# Recognition of a lipoyl-binding domain by a nanobody

The target is a lipoyl-binding domain-containing protein.

Target sequence: MVKEVVMPKLSSTMKEGRIVKWLKKEGEKVQAGEPIVEIEAEKVTTKVEAPVSGTLEKILAPEGSTIPPGQPIALIREE

Starting nanobody, numbered sequentially along the chain: EVQLQASGGGLVQPGGSLRLSCAASGITDSIKYVSWYRQAPGKQREVVATINSGGSTSYQDSVEGRFTISRDMAKNTVYLQMNSLKPEDTAVYFCNAIILRGGLLDYWGQGTQVTVSS

Backbone model:
Amino acid sequence: MVKEVVMPKLSSTMKEGRIVKWLKKEGEKVQAGEPIVEIEAEKVTTKVEAPVSGTLEKILAPEGSTIPPGQPIALIREE
Amino acid sequence: EVQLQASGGGLVQPGGSLRLSCAASGITDSIKYVSWYRQAPGKQREVVATINSGGSTSYQDSVEGRFTISRDMAKNTVYLQMNSLKPEDTAVYFCNAIILRGGLLDYWGQGTQVTVSS
């Protein structure tokens, strides 16, 4: 099963987040709860965690890209 | 099934431009994402631009403002217009198409070499 990881809405006023750095590479195994990407929104940097355990199959949002909340940024193939 | 043909690479001087094409054939109406990747010698392959079926785009910061991903729905072709090319853009470029239908089906084109050298 494939899960879309989306840019989270961290506040009611958030218009977009920036991909600061991917902490995992395509093809890497990830565990649910494991940080996979660092984002910046409203001058705050935070880490987005994998929602499920599996394989990070695709990075859709490259480093430095600006993504509105709810838009997919990666695809995880669930175990 | 989808087949992808990438083309348009070549040798250019710094500051030059190239346009890469990724022509899709087969059952193409379910493609959800098309991405351009590049792989420089000794480096891992990385995504540089993505376009989704709704037309939303994203770009790696090193190429934003210089590269534009676009598509021609009538020709089932996705383009990467590369302007203001730099030596660090030298790489083999690949296009990738993704279909989501309960699972992930991914399709890769052959690479096309881009070389930026004076």
């Amino acid at each position: 099963m494939v899960k879309e990881v989306v840019m989270p809405k961290l506040s009611s006023t958030m218009k977009e987040g920036r991909i600061v750095k991917w902490l995992k590479k395509e093809g890497e195994k990830v565990q649910a709860g494991e940080p996979i990407v660092e984002i910046e929104a409203e001058k705050v940097t935070t880490k987005v965690e994998a929602p499920v355990s599996g394989t990070l199959e695709k990075i859709l949002a490259p480093e430095g890209s600006t993504i509105p909340p709810g838009q997919p940024i990666a695809l995880i193939r669930e175990e | 099934e989808v087949q992808l043909q990438a083309s348009g690479g070549g040798l250019v001087q710094p500051g030059g431009s190239l346009r890469l094409s990724c022509a899709a054939s087969g059952i193409t109406d379910s493609i959800k994402y098309v991405s351009w990747y590049r792989q420089a010698p000794g480096k891992q392959r990385e995504v540089v631009a993505t376009i989704n079926s709704g037309g939303s785009t994203s770009y790696q910061d090193s190429v934003e403002g210089r590269f534009t991903i676009s598509r021609d729905m009538a020709k089932n072709t996705v383009y990467l217009q590369m302007n203001s090319l730099k030596p660090e853009d030298t790489a083999v470029y690949f296009c990738n198409a993704i279909i989501l239908r309960g699972g992930l089906l991914d399709y890769w084109g052959q690479g096309t070499q881009v070389t930026v050298s004076s």

All structures and binding outcomes here are computed, not measured.

## 1. S56F

With S56F in place, the binder is predicted to bind better, and this design becomes the current lead. In CDR2, Ser56 only grazes the target's Gln71, whereas Phe56 rests against its Ile67, Pro68 and Gln71. Covering this largely nonpolar patch apparently outweighs the loss of a hydrogen bond from binder Ser58 to the target's Leu60 backbone.

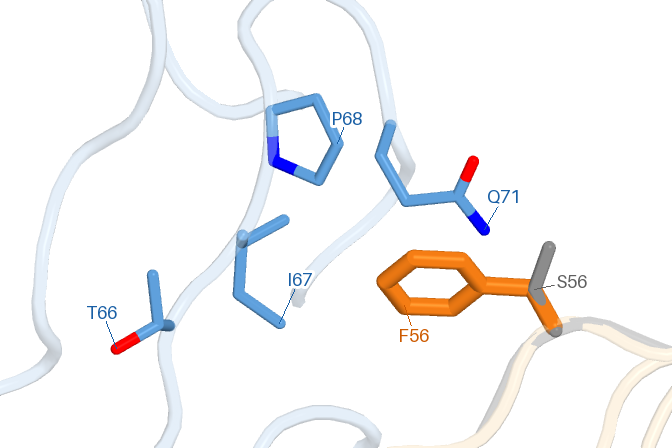
S56F, with the old side chain gray, the new one orange, and target Thr66, Ile67, Pro68 and Gln71 blue. Each close-up shows one of several predicted models, with close polar atoms joined by dashes; the discussion ignores those that don't recur across predictions.

## 2. S58Y/L104K

As for S58Y/L104K, predicted binding suffers greatly. Tyr58 in CDR2 makes fuller contact than serine, including hydrogen bonds to the target's Gln71 and Pro72 backbone. In CDR3, however, Lys104 gives up leucine's hold on target Val2, Glu57, Leu75 and Arg77. A charge may suit that partly nonpolar site poorly, though either edit could be responsible.

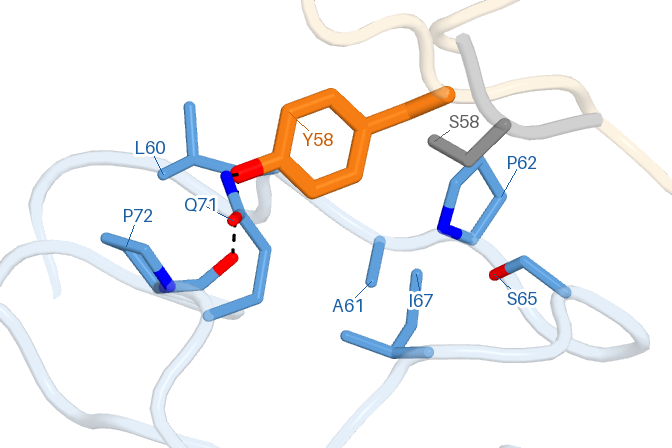
S58Y beside target Leu60, Ile67, Gln71 and Pro72.

## 3. Y33F/S58P/I98V

If we introduce Y33F/S58P/I98V, we can expect tighter binding, and all three edits carry forward. In CDR1, Phe33 gives up tyrosine's hydrogen bond to target Glu4 but adds Pro72 to its contacts with Leu60 and Leu75. Pro58 settles against target Pro62 and Ile67, while Val98 in CDR3 stays against target Lys58. Binder Asn52 also gains a hydrogen bond to target Gln71. Closer nonpolar packing may explain the gain, which cannot be assigned to one edit.

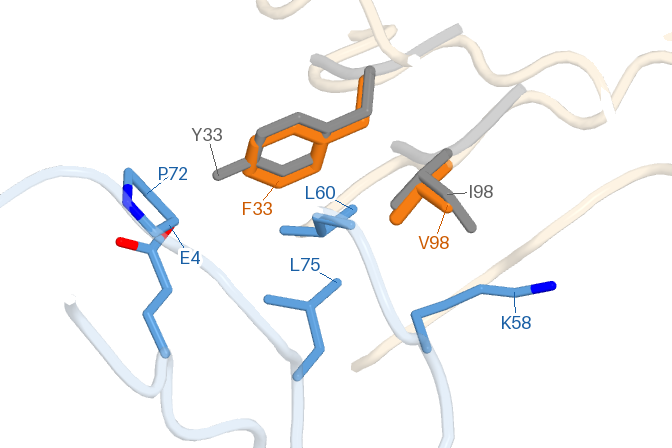
Y33F and I98V with target Glu4, Lys58, Leu60, Pro72 and Leu75.

## 4. D106N

D106N leaves predicted affinity diminished versus the current lead. Asp106 in CDR3 forms a salt bridge with target Lys58, which the neutral asparagine merely brushes. Since the two side chains are similar in size, the charge probably matters. A new hydrogen bond from binder Tyr37 to that lysine does not compensate.

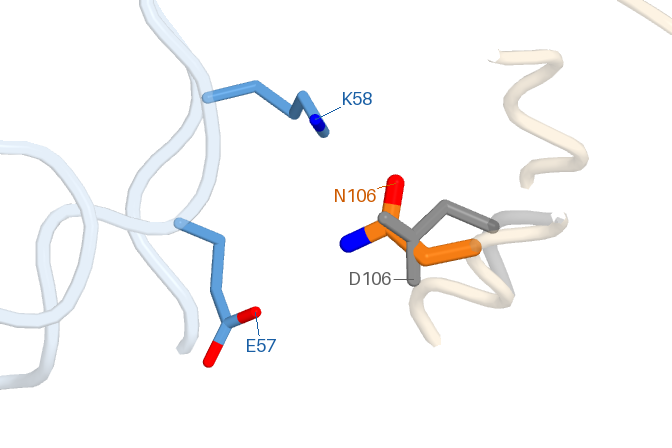
D106N beside target Glu57 and Lys58.

## 5. Y59L/L104M

The Y59L/L104M variant is predicted to bind more strongly and becomes the current lead. Met104 keeps leucine's contacts with target Val2, Glu57 and Leu75 and also reaches Lys58, perhaps because its unbranched chain is more adaptable. Position 59 in CDR2 remains at the fringe. Elsewhere, binder Lys32 gains a salt bridge to target Glu4, and binder Gln44 a hydrogen bond to target Lys25. Neither edit is tested alone.

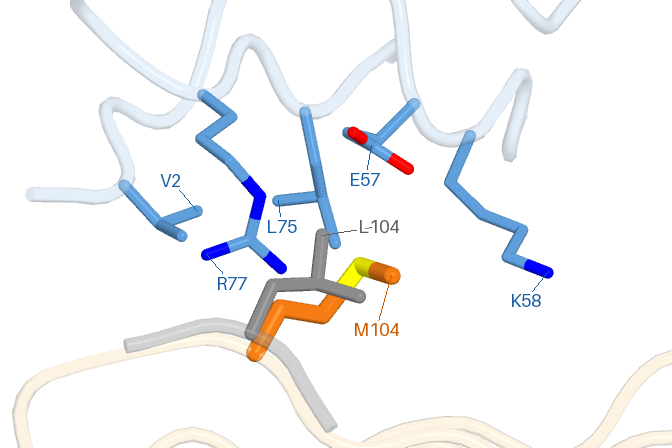
L104M among target Val2, Glu57, Lys58, Leu75 and Arg77.

## 6. P58Y

For the P58Y variant, the computed strength of binding shrinks. Tyrosine hydrogen-bonds to the target's Gln71 and Pro72 backbone but forfeits proline's contact with Pro62. The binder also loses its Lys32 salt bridge and Asn52 hydrogen bond, suggesting that the larger ring disturbs more than it contributes.

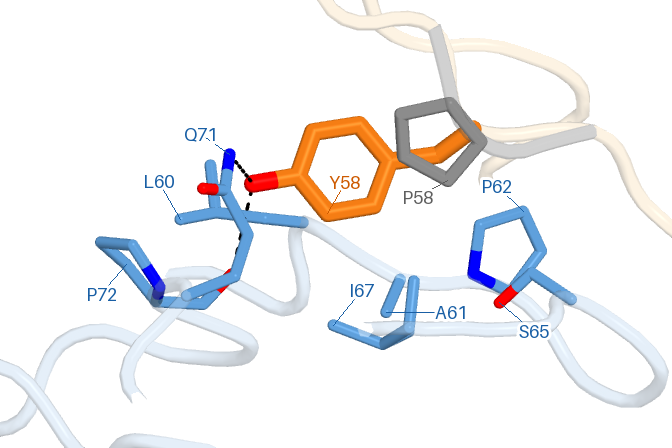
P58Y near target Pro62, Ile67, Gln71 and Pro72.

## 7. F56L/D106T

With F56L/D106T in place, the binder is expected to bind far worse. No reliable complex emerges, so the new contacts are unknown. The edits remove both the ring covering target Ile67 and Pro68 and the charge paired with target Lys58, and either loss could contribute.

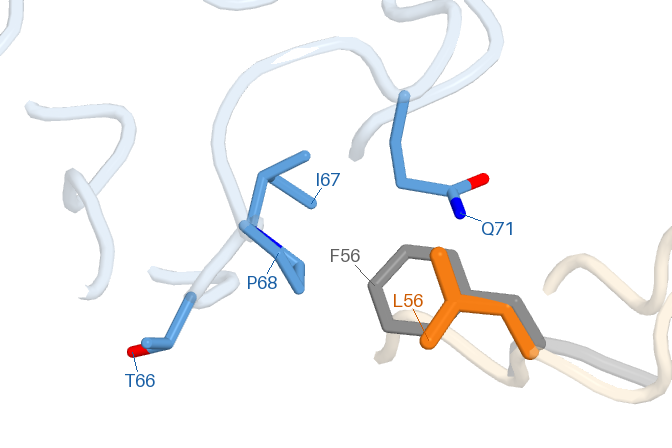
F56L laid onto the earlier design's pose, near target Ile67, Pro68 and Gln71.

## 8. F56G/P58N/G102D

In the case of F56G/P58N/G102D, modelled binding suffers badly. Gly56 has no side chain to cover target Ile67 and Pro68, and Asp102 in CDR3 finds no stable partner. Asn58 hydrogen-bonds to the target's Gln71 and Leu60 backbone, but these bonds seem a poor substitute for nonpolar packing.

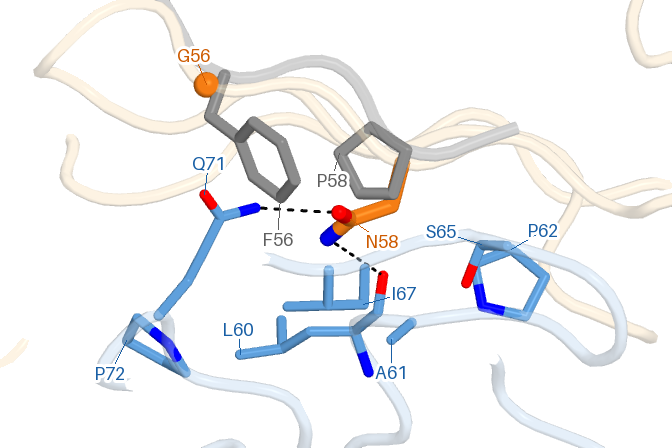
P58N and F56G with target Leu60, Pro62, Ile67 and Gln71.

## 9. G102A

If we introduce G102A, predicted binding holds about steady, and the edit is not kept. Gly102 only skims target Met1 and Val2, and alanine makes no lasting contact, so there appears to be little at stake.

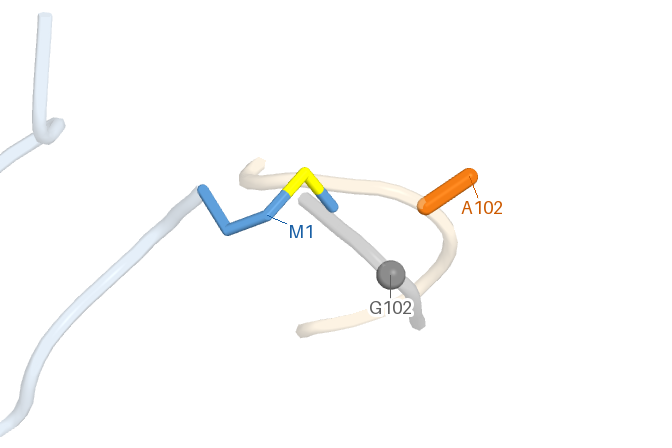
G102A near target Met1.

## 10. N96K/L100K

Under N96K/L100K, predicted affinity falls far below that of the current lead. In the lead's CDR3, Asn96 hydrogen-bonds to target Lys58 and Leu100 lies against target Leu75. The variant cannot be placed reliably, but one new lysine would plausibly face a like charge and the other a nonpolar surface.

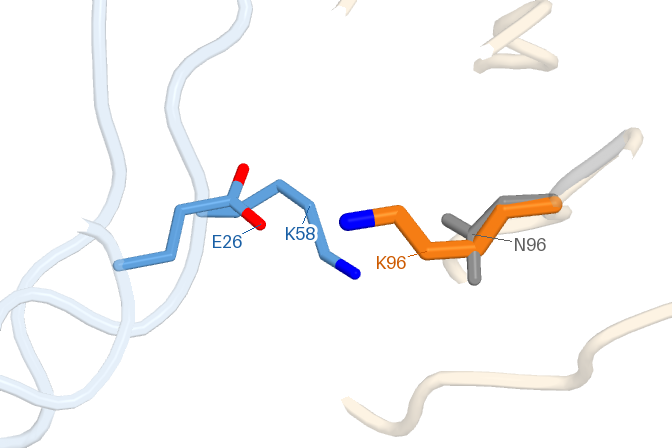
N96K laid onto the earlier design's pose, with target Glu26 and Lys58.

## 11. F33D/P58I/L59I

The F33D/P58I/L59I variant is expected to bind much less strongly. Its position on the target is uncertain. Aspartate would bring a charge to where Phe33 covers target Leu60, Pro72 and Leu75, a likely penalty, though the two CDR2 edits may share the blame.

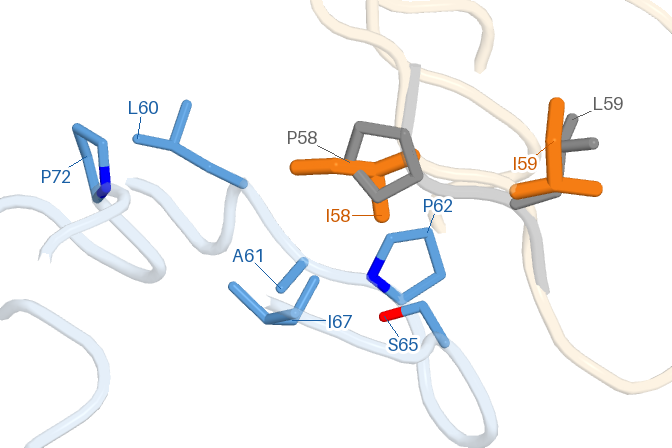
P58I and L59I laid onto the earlier design's pose, near target Pro62, Ser65 and Ile67.

## 12. P58I

For P58I alone, the predicted strength of binding shrinks sharply. Isoleucine meets target Ala61 and Ile67 but leaves Pro62. Binder Phe56 loses its contact with target Ile67, and the polar links from binder Lys32 and Asn52 disappear. Being nonpolar is evidently not enough, and proline's compact, rigid ring may help its neighbours sit well.

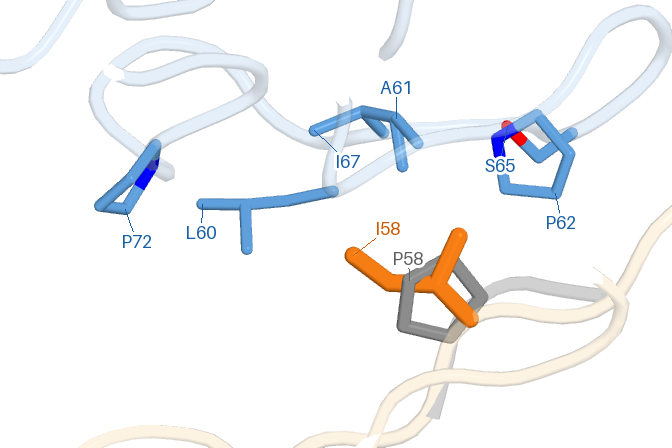
P58I beside target Ala61, Pro62 and Ile67.

## 13. F33Y/L59F/V98W

With F33Y/L59F/V98W in place, the binder is predicted to bind far worse. All three side chains grow, and no dependable pose results. Tryptophan may be too large for valine's place against target Lys58, but there are no contacts to confirm this.

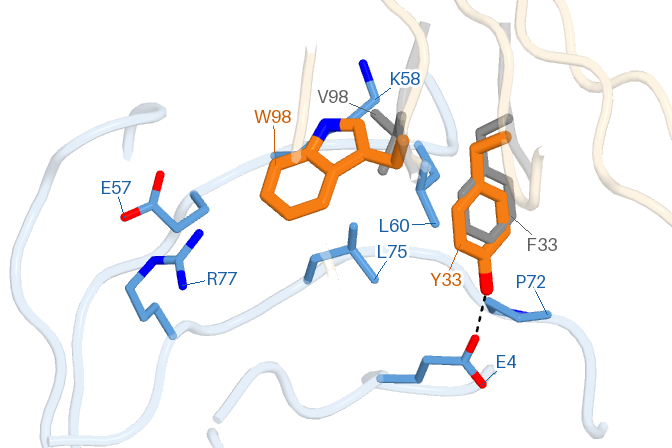
F33Y and V98W with target Glu4, Lys58, Leu60 and Leu75.

## 14. F33M/F56Y/D106N

As for F33M/F56Y/D106N, computed binding suffers severely. The modelled complex is too uncertain to interpret. D106N, already unfavourable alone, removes the charge facing target Lys58. The effects of replacing the two phenylalanines cannot be separated from it.

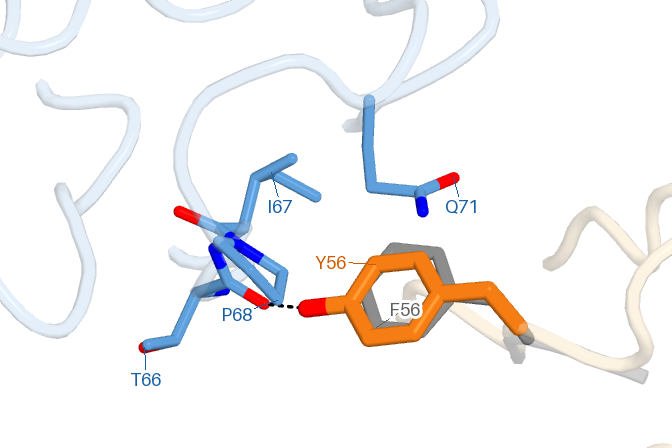
F56Y near target Ile67, Pro68 and Gln71.

## 15. F33Y/P58N/I99V

If we introduce F33Y/P58N/I99V, we can expect much looser binding. Tyr33 regains its hydrogen bond to target Glu4, but Asn58 lets go of target Pro62, and binder Lys32, Asn52 and Leu100 lose their contacts. Position 99 in CDR3 has no steady partner either way. The restored bond seems insufficient to offset these scattered losses.

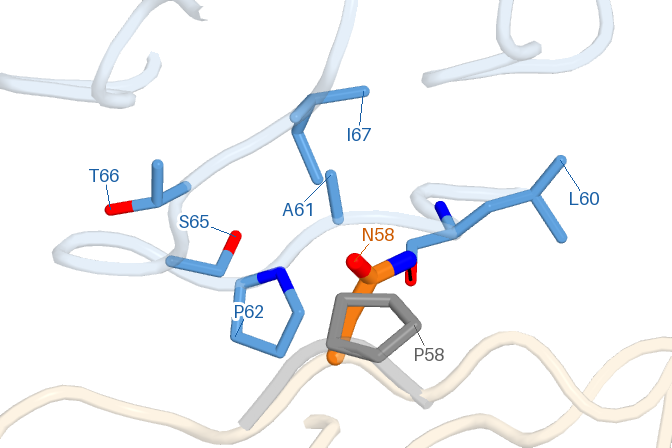
P58N beside target Ala61, Pro62, Ser65 and Ile67.

## 16. F33H/T50L/M104W

F33H/T50L/M104W leaves predicted affinity greatly diminished versus the current lead. The binder shifts, and His33 retains only target Leu60. In CDR2, Leu50 lacks the hydroxyl with which threonine can bond to that residue's backbone. Trp104 keeps target Val2 and Leu75 but loses Glu57, Lys58 and Arg77. Every edited site gives something up, so no single cause stands out.

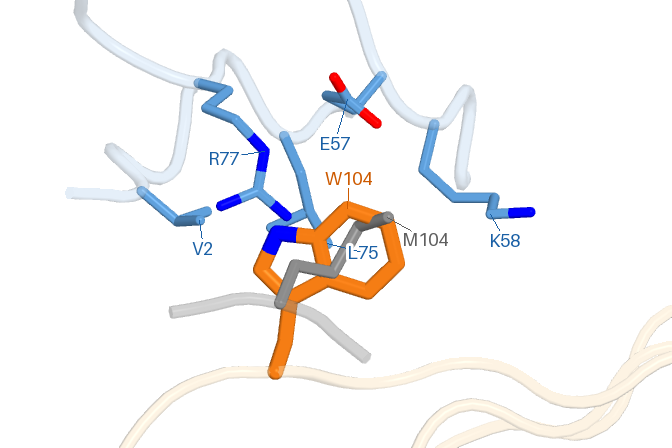
M104W among target Val2, Glu57, Lys58, Leu75 and Arg77.

## 17. F33M/P58I/M104E

The F33M/P58I/M104E variant is predicted to bind far less strongly. It yields no trustworthy arrangement. P58I is already very costly alone, and Glu104 might also be repelled by target Glu57, against which methionine lies in the current lead.

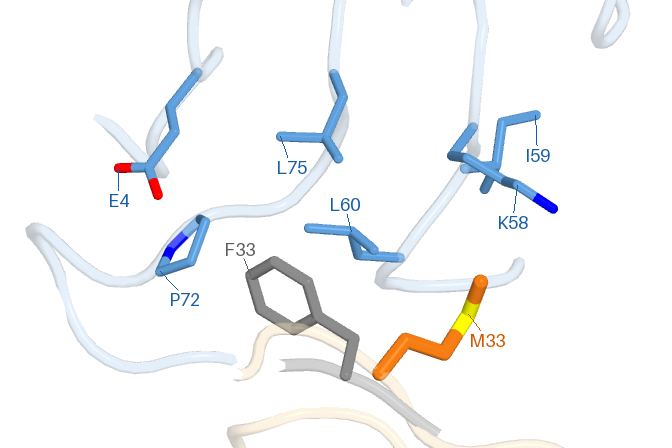
F33M near target Leu60, Pro72 and Leu75.

## 18. T50I/L100M

For the T50I/L100M variant, the modelled strength of binding shrinks. Ile50 gains contact with target Pro62 but sacrifices the hydrogen bond to the target's Leu60 backbone. Met100 reaches target Val2 as well as Leu75, while binder Phe33 loses touch with the latter. The added packing may not repay leaving a backbone polar group without its partner.

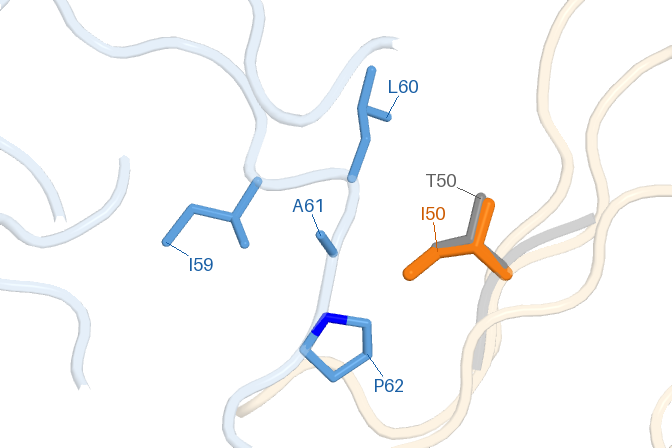
T50I beside target Ile59, Leu60, Ala61 and Pro62.

## 19. P58N/V98N/D106E

With P58N/V98N/D106E in place, the binder is expected to bind far worse. No credible pose is available to explain why. Glu106 keeps the negative charge but lengthens its reach, while polar asparagines replace nonpolar residues that lie against target Pro62, Ile67 and Lys58 in the current lead.

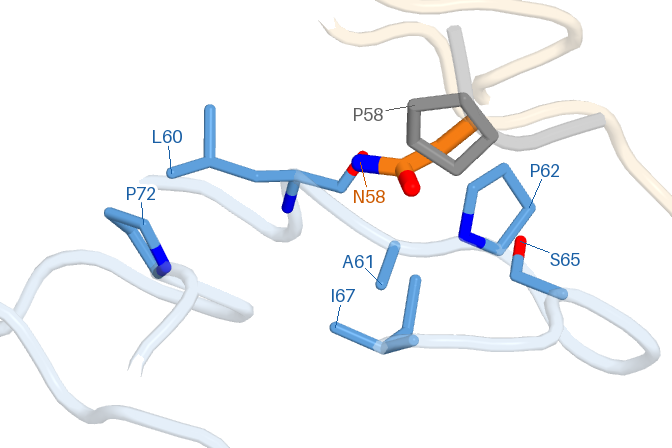
P58N near target Leu60, Pro62 and Ile67.

## What the target asks of a binder

The best design is that of trial 5. It carries Y33F/S56F/S58P/Y59L/I98V/L104M and is predicted to bind far better than the starting nanobody, with a confidently modelled interface.

Final sequence: EVQLQASGGGLVQPGGSLRLSCAASGITDSIKFVSWYRQAPGKQREVVATINSGGFTPLQDSVEGRFTISRDMAKNTVYLQMNSLKPEDTAVYFCNAVILRGGMLDYWGQGTQVTVSS

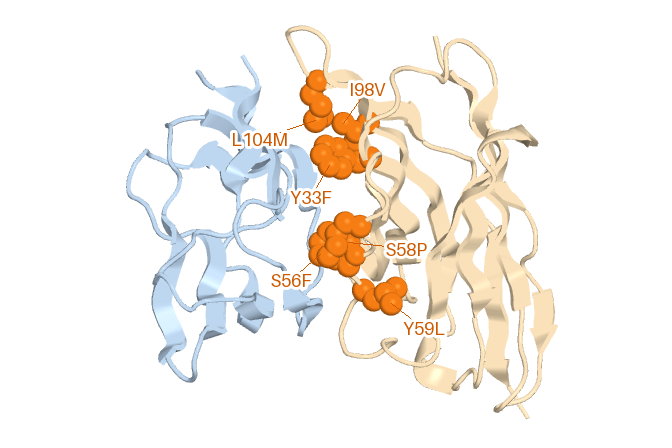
The final complex, with the target pale blue, the binder pale orange and the changed side chains as orange spheres.

The predictions favour well-fitted nonpolar side chains over two target patches. Binder Phe33, Leu100 and Met104 gather around target Leu75, while binder Phe56 and Pro58 cover the surface around target Pro62, Ile67 and Pro68. Single edits support Phe56 and Pro58 directly, whereas the evidence for the others comes from combinations.

They also favour specific polar partners. Target Lys58 is best served by the charge of binder Asp106, alongside Asn96 and a small Val98. Binder Thr50 bonds to the target's Leu60 backbone, and binder Lys32 and Asn52 pair with target Glu4 and Gln71, respectively. The framework's Tyr37, Gln44, Val47, Gln60 and Asp61 also make contact but remain untested.

The predictions argue against neutralising binder Asp106 or replacing Pro58 with a bulkier residue. Less directly, they discourage charges at binder positions 33, 100 and 104, tryptophan at 98 or 104, and loss of the hydroxyl at 50. An added hydrogen bond appears to be a poor trade here when it costs existing packing.